Engineer: How does a small helical binder grip a surface where greasy side chains lie among acidic ones? Covering the first kind is favorable, but burying the second without a partner is costly. Our target is a DinI family protein from Aeromonas, and the binder has 89 residues.

Target: MDIQQQERQIMILRIIIDKKQKLPNGTTEALQKEAARRLLTRWPELAIDVIRGQRNDVEVKRTTAEERDAILEVVQEVWEDPDSWMPAT

Starting binder: EEEEEGEEERRRRRRRRWVRIFEIIVRRAGGLPSIREHLRVIAEVLREEEVPAEEYDEFRDALVRYLRRRGYRVHPAIGLYFQTLRALA

Backbone model:
């Protein structure tokens, strides 16, 4: 009996925040919401994943190069305006 | 009289150049009230000083250490901003 794993071919934005970085409570949840708010109108099937990890990083997968750059420009804007979404300390 | 310098000395010269760049960043960002303006200064200076994108990870780490040693608070967006800048470069 063969078991076949079906994988969805979905676009992914993964934002990794260094575990050692001190952040207000709820920051990862707020970032995920803000990224979704800004990105899902144009890319409604984009999977947005915000995790804590070994170092700060951003990954975009299963997009064209043009789409990757456009997504990353929006992420850059999110980081440029943290007062609009980041929880108060 | 000069001897041919090894890789360690090349790394030291690069770090000394980077410290001069850090000083420019601090001077330009000094007095600006928002993280948006600070991040824009960083991006502008990287461009003007022609720091190669492949150096951004090490440059970011060195900049963060430099700022912390001088008593500045380092906003959490700085790390991710560098990753976005590198990805778009």
């Amino acid at each position: 009996m063969d078991i076949q794993q079906q994988e969805r071919q979905i676009m992914i934005l993964r934002i990794i925040i260094d575990k050692k970085q001190k952040l207000p409570n709820g920051t990862t949840e707020a970032l995920q919401k803000e990224a979704a708010r800004r990105l899902l109108t144009r890319w409604p099937e984009l999977a947005i994943d915000v995790i804590r990890g070994q170092r700060n990083d951003v990954e975009v997968k299963r997009t064209t190069a043009e789409e990757r750059d456009a997504i990353l420009e929006v992420v850059q804007e999110v980081w440029e305006d943290p007062d609009s979404w980041m929880p108060a300390t | 009289e000069e001897e041919e310098e090894g890789e360690e000395e090349r790394r030291r010269r690069r770090r000394r150049r980077w410290v001069r760049i850090f000083e420019i960043i601090v001077r330009r960002a000094g007095g600006l009230p928002s993280i948006r303006e600070h991040l824009r200064v960083i991006a502008e200076v990287l461009r003007e000083e022609e720091v190669p994108a492949e150096e951004y990870d090490e440059f970011r780490d060195a900049l963060v250490r430099y700022l912390r040693r001088r008593g500045y608070r380092v906003h959490p967006a700085i790390g991710l901003y560098f990753q976005t800048l590198r990805a778009l470069a």

Analyst: The binder's helix 4 lies along a target helix, from Arg68 to Glu80, and reaches the neighboring strands. Its helix 2 meets the target around Glu80 and Pro82. Every structure and outcome here is a computed prediction, with no measured affinity behind it. Each variant carries one binder edit and is compared with the current lead, initially the starting design.

Engineer: Does the variant with alanine in place of Leu88 hold the target more tightly?

Analyst: Seemingly not; its predicted grip loosens sharply. Leu88, near the end of helix 4, rests against the target's Asp69, Leu72 and Glu73. With alanine, no reliable pose emerges. A lone methyl probably cannot cover that patch.

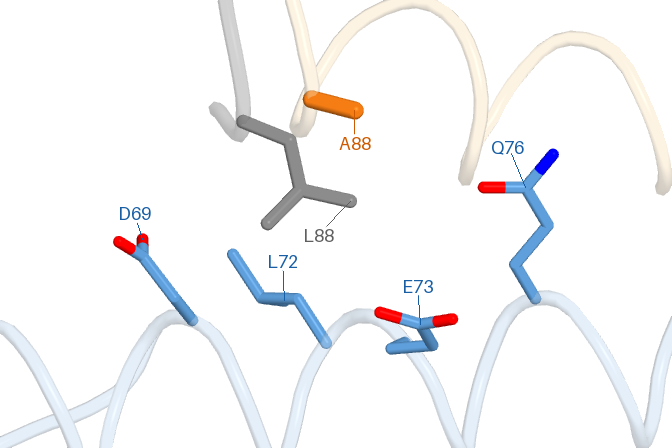
Alanine in place of Leu88 near the target's Asp69, Leu72 and Glu73, with the old side chain gray, the new one orange and target residues blue. Each close-up shows one of several predicted models, with close polar atoms joined by dashes; some don't hold up in repeat predictions, and the text doesn't count them.

Engineer: Does serine in place of Leu88 weaken or strengthen the association?

Analyst: It is predicted to weaken it. Serine is also short, and its hydroxyl is a poor substitute for leucine's hydrocarbon against the target's Leu72. The pose is again uncertain, so contacts cannot explain why this decline is milder than alanine's.

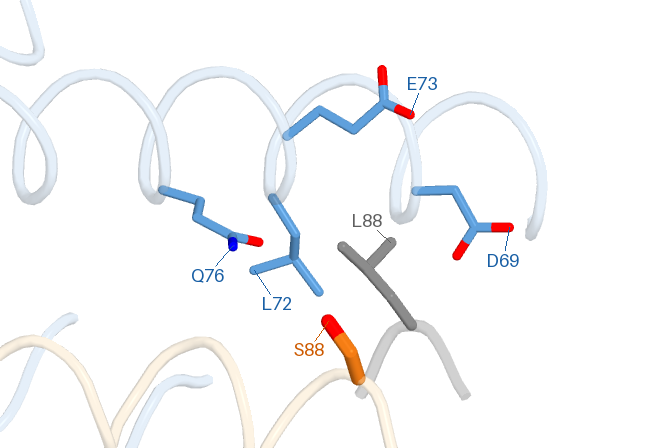
Serine in place of Leu88, beside the target's Asp69, Leu72 and Glu73.

Engineer: Is histidine in place of Arg40 predicted to strengthen or weaken binding?

Analyst: It is predicted to strengthen it, and this variant becomes the current lead. Arg40, on helix 2, has no steady target contact, whereas histidine lies against the target's Glu80 and hydrogen bonds to it. The compact ring may position a donor better than flexible arginine does. The binder's Leu80, Tyr81 and Ala87 also gain packing on the target's Ile17, Trp79 and Leu72, respectively, though its Arg36 loses a salt bridge to the target's Asp81.

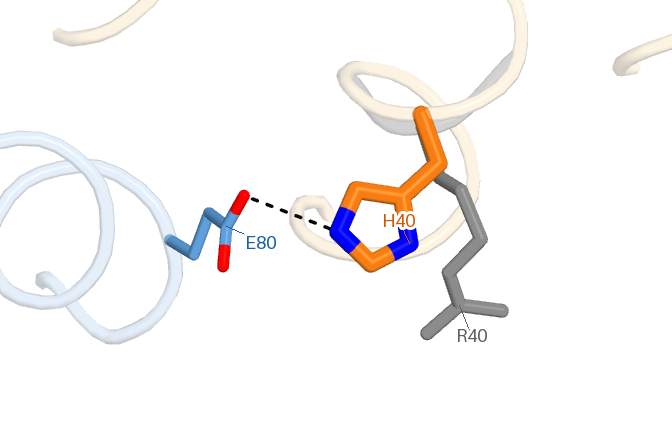
Histidine in place of Arg40, next to the target's Glu80.

Engineer: Is lysine in place of Pro76 an upgrade?

Analyst: No, a large predicted downgrade. Pro76, early in helix 4, touches the target's Leu23 and Met86, and its backbone hydrogen bonds to the target's Gln21. Lysine leaves the binder without a dependable placement. Proline's rigid ring may brace the helix start, which a long, charged chain would do poorly.

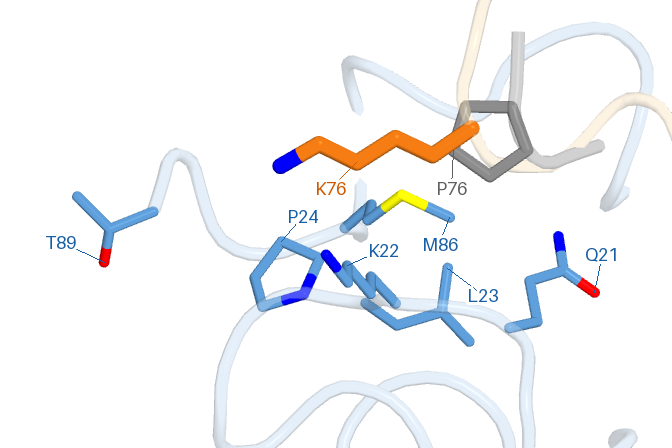
Lysine in place of Pro76, with the target's Gln21, Leu23, Pro24 and Met86.

Engineer: With valine in place of Ile35, should we expect improvement?

Analyst: No, expect no meaningful change. Both residues reach from helix 2 to the target's Pro82. Valine is a carbon smaller but still branched and nonpolar, which apparently suffices. The current lead keeps isoleucine.

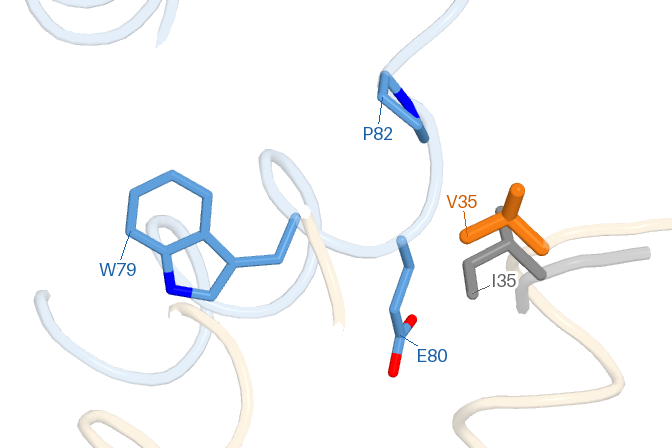
Valine in place of Ile35, near the target's Trp79, Glu80 and Pro82.

Engineer: Does glutamine in place of Leu80 give a tighter hold?

Analyst: Seemingly not; the modelled hold is far looser. The binder's Leu80, on helix 4, nestles against the target's Ile17, Asn56 and Trp79. Glutamine touches the target's Ile15 and Trp79 and hydrogen bonds to the backbone of Asp57. Although the binder's Thr84 picks up the target's Val75, helix 2 loses packing on Glu80 and Pro82. The new bond probably cannot repay putting an amide in such greasy surroundings.

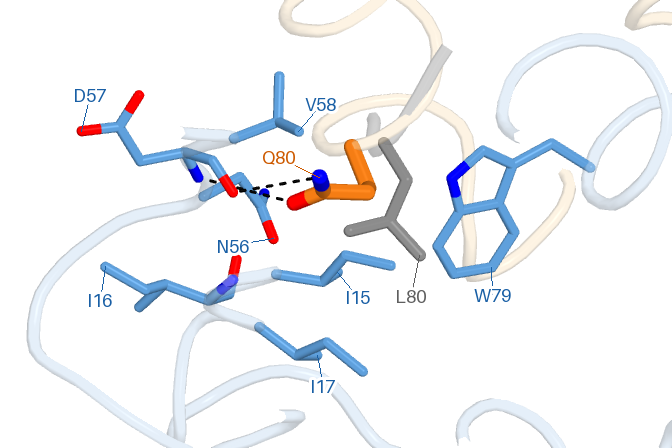
Glutamine in place of Leu80, among the target's Ile15, Ile17, Asp57 and Trp79.

Engineer: What does leucine in place of Thr84 do to the association?

Analyst: It weakens it, by prediction. Thr84, on helix 4, touches the target's Leu72 and Gln76 and hydrogen bonds to its Trp79. Leucine rests on Gln76 and Trp79, but that bond is gone. The binder gains contacts along the target's Gln21 to Pro24 loop, while its Tyr81 loses Gln76 and its Ala87 loses Leu72. I infer that a small side chain with a hydroxyl fits better here.

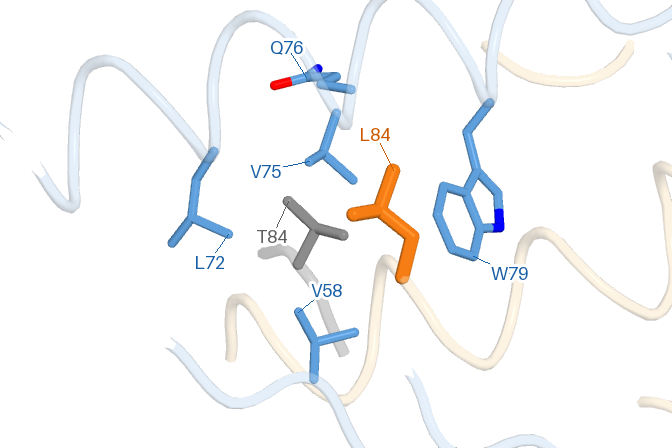
Leucine in place of Thr84, facing the target's Leu72, Gln76 and Trp79.

Engineer: Is valine in place of Ala87 predicted to help or hurt binding?

Analyst: It is predicted to hurt it badly. Ala87, late in helix 4, sits against the target's Leu72, and its backbone hydrogen bonds to the target's Arg68. The valine variant has no trustworthy pose. Its branches may crowd this close approach, and valine also favors helices less than alanine does.

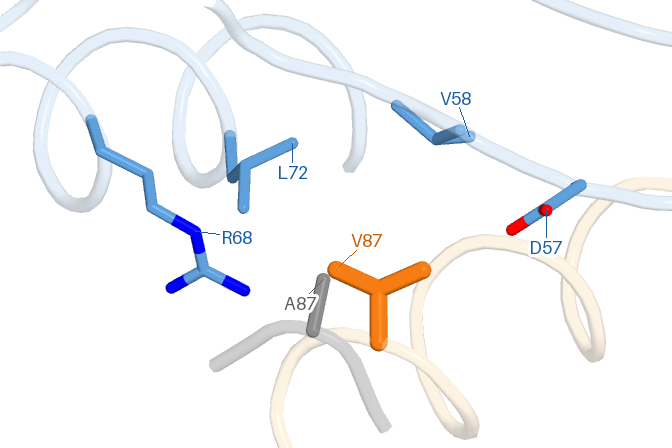
Valine in place of Ala87, near the target's Arg68 and Leu72.

Engineer: Now that the current lead carries His40, is alanine in place of Leu88 an upgrade?

Analyst: No, it is again a steep predicted downgrade. Here Leu88 covers the target's Asp69 and Leu72, and shortening it leaves the docking unresolved. The histidine on helix 2 apparently cannot compensate.

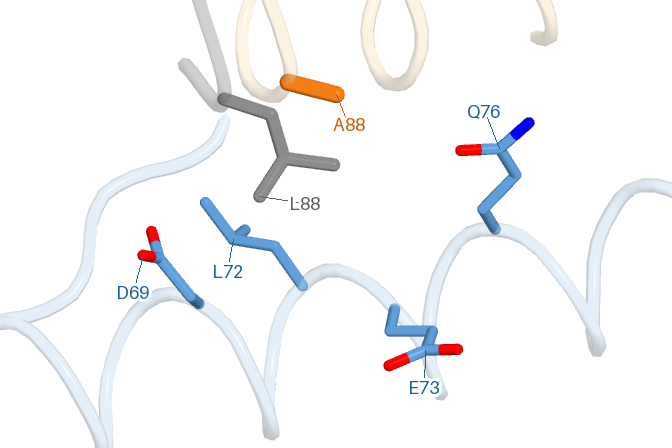
Alanine in place of Leu88, alongside the target's Asp69, Leu72 and Glu73.

Engineer: If we put tyrosine in place of Gln83, should the binder improve?

Analyst: No, expect a large decline. The binder's Gln83, on helix 4, leans on the target's Asn56 and Asp57. With tyrosine, no convincing arrangement appears. The long, rigid ring may be too bulky for this spot.

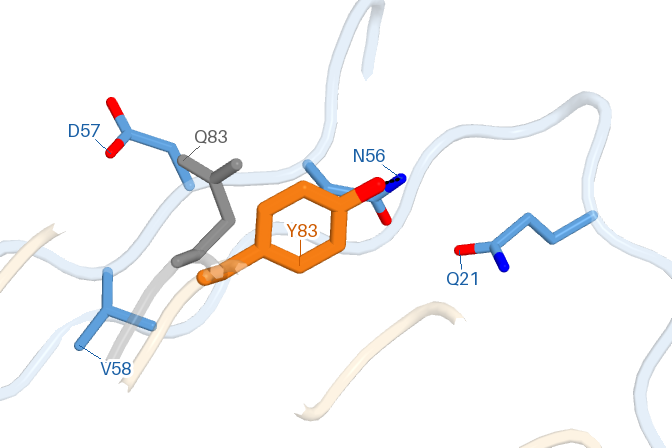
Tyrosine in place of Gln83, by the target's Asn56, Asp57 and Val58.

Engineer: Does the variant with isoleucine in place of Gln83 hold on more tightly?

Analyst: Seemingly yes, with a much firmer predicted grip, making it the current lead. Isoleucine keeps the target's Asn56 and exchanges Asp57 for Val58 and Trp79. A compact hydrocarbon plausibly fits between those nonpolar residues better than an amide or a large ring. The binder's Leu80 also gains the target's Leu23, and Thr84 gains Val75 and a hydrogen bond to Gln76, although Ala87 slips off Leu72.

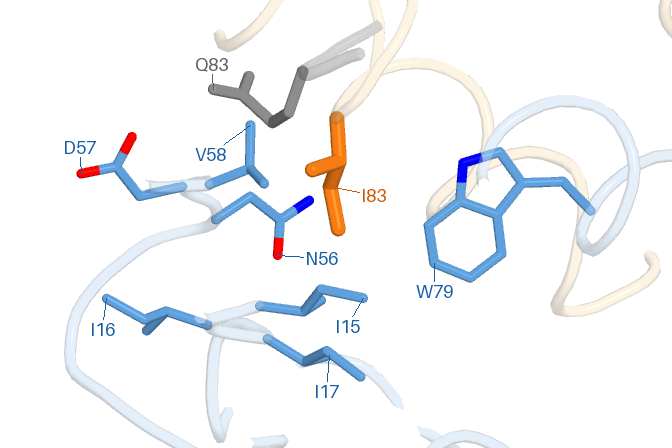
Isoleucine in place of Gln83, amid the target's Asn56, Val58 and Trp79.

Engineer: Does leucine in place of Glu8 weaken or strengthen the association?

Analyst: It does neither in the prediction. This helix 1 position makes no lasting target contact with either side chain, so the added hydrocarbon has nothing on the target to cover. Glu8 stays.

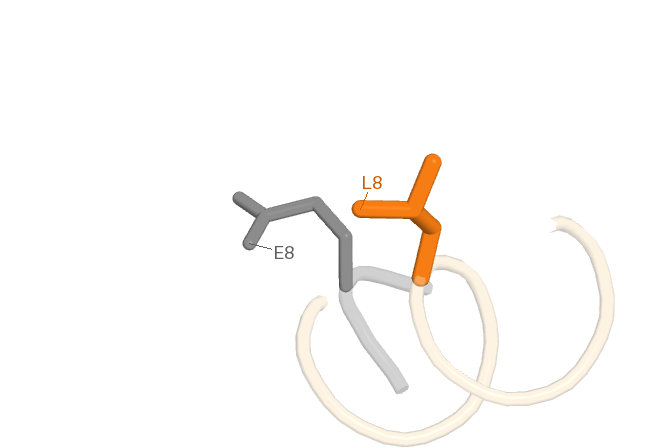
Leucine in place of Glu8, with the old binder laid onto the new pose and no target residue close enough to draw.

Engineer: Which way is aspartate in place of Glu23 predicted to move binding?

Analyst: Neither way; predicted binding stays about the same. The edit keeps the charge, and neither residue engages the target from helix 1. The binder's Leu80 loses its contact with the target's Leu23, at no apparent cost. The current lead stands.

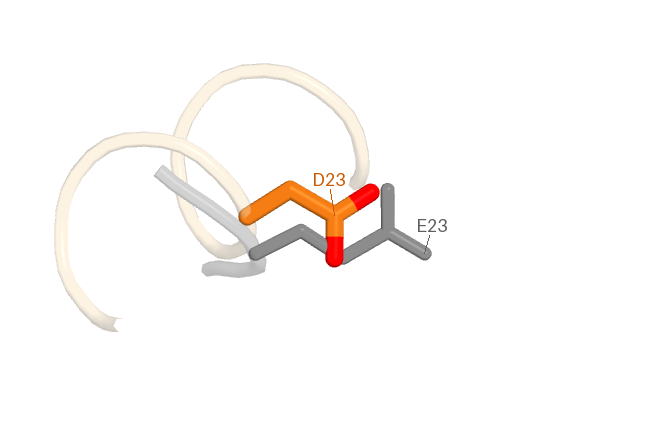
Aspartate in place of Glu23, with no target residue near enough to show.

Engineer: Would methionine in place of Pro76 be an upgrade?

Analyst: No, a severe predicted downgrade. In the current lead, Pro76 lies against the target's Pro24 and Met86. Methionine instead meets the target's Val58, Leu72, Gln76 and Trp79, because the binder docks differently. Since charged lysine and nonpolar methionine both fare badly, proline's shape and rigidity seem to be what matter.

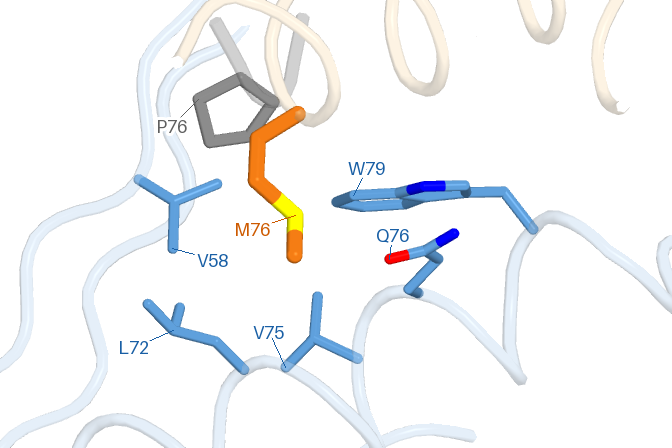
Methionine in place of Pro76 near the target's Val58, Leu72, Gln76 and Trp79, with the old binder laid onto the new pose.

Engineer: If we introduced phenylalanine in place of Tyr72, should we expect a gain?

Analyst: No, expect essentially no change. This binder loop position has no persistent target contact with or without the hydroxyl. The binder's Leu39 picks up the target's Trp79, but without noticeable benefit, so tyrosine remains.

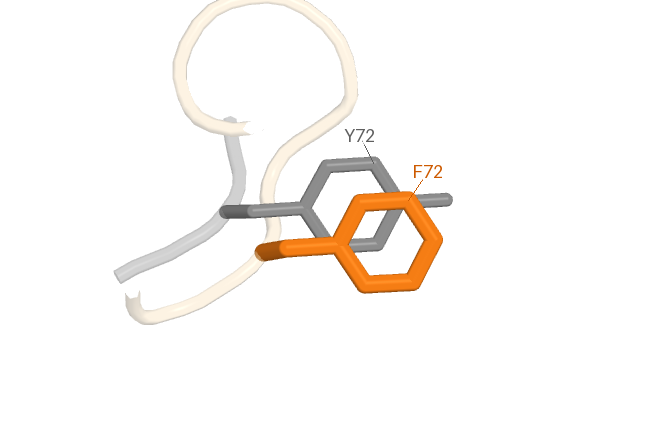
Phenylalanine in place of Tyr72, with no target residue close enough to draw.

Engineer: Does lysine in place of Arg36 tighten the hold?

Analyst: Seemingly not; the predicted grip stays similar. Arg36, on helix 2, lies along the target's Glu80 and forms a salt bridge with it. Lysine keeps the packing without the bridge, and the binder's Tyr81 loses its packing on Glu80. That bridge looks dispensable, perhaps because lysine preserves the positive charge. Arginine is retained.

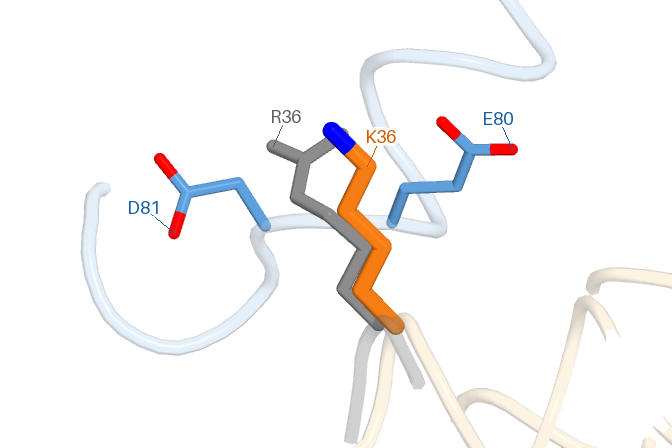
Lysine in place of Arg36, near the target's Glu80 and Asp81.

Engineer: Does asparagine in place of Ile35 strengthen the association or weaken it?

Analyst: It weakens the computed association greatly. Isoleucine covers the target's Pro82, whereas asparagine only grazes its Glu80. New contacts from the binder's His75 to the target's Asp83, and from Ile83 to Asp57, do not compensate. Given that valine is tolerated, this position appears to need nonpolar character more than exact size.

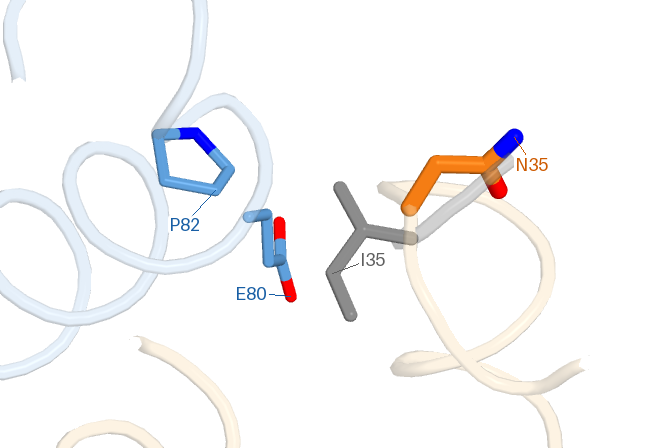
Asparagine in place of Ile35, beside the target's Glu80 and Pro82.

Engineer: Is tyrosine in place of His75 predicted to strengthen or weaken binding?

Analyst: It is predicted to weaken it greatly. His75, in the loop before helix 4, rests on the target's Pro82. Tyrosine keeps that contact and hydrogen bonds to the target's Asp83. The binder's Arg36 bridges to Asp83 too, and its Tyr81 and Ile83 gain contacts. However, Arg36 leaves the target's Glu80 and Ile35 leaves Pro82. The larger ring may displace helix 2, costing more than the new bonds return.

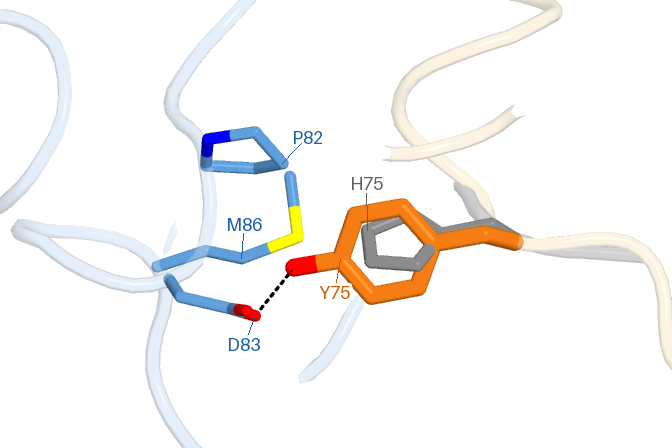
Tyrosine in place of His75, with the target's Pro82, Asp83 and Met86.

Engineer: Which design comes out best overall?

Analyst: The one with histidine in place of Arg40 and isoleucine in place of Gln83. Its predicted binding is far better than the starting design's, and its interface is modelled with confidence.

Final binder: EEEEEGEEERRRRRRRRWVRIFEIIVRRAGGLPSIREHLHVIAEVLREEEVPAEEYDEFRDALVRYLRRRGYRVHPAIGLYFITLRALA

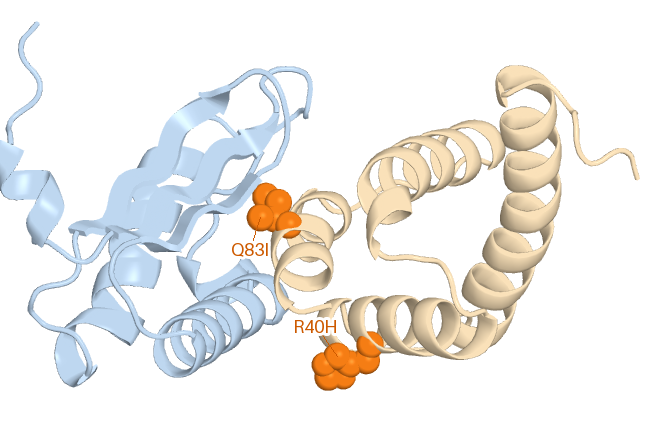
The whole final complex, with the target pale blue, the binder pale orange and the side chains that differ from the start as orange spheres.

Engineer: So what does this target want from a binder?

Analyst: The predictions favor a closely fitted helix 4. Leu80 and Ile83 supply medium-sized nonpolar side chains around the target's Trp79, reaching its Ile17 and Val58, respectively. Thr84 offers a small polar side chain and hydrogen bonds to the target's Gln76 and Trp79. Ala87 stays tiny near the target's Arg68, Leu88 covers its Leu72, and Pro76 holds the other end.

The target's Pro82 is best met by a branched hydrocarbon at binder position 35, with His75 alongside. Its Glu80 takes hydrogen bonds from the binder's His40 and Tyr81, though Tyr81 itself is never varied.

The predictions argue against amides at binder positions 35 and 80, tyrosine at 75 or 83, added bulk at 84 or 87, shortening Leu88 and replacing Pro76. The edits away from the interface change little, and a new hydrogen bond offers no predicted gain when it comes at the expense of the packing around the target's Glu80 and Pro82.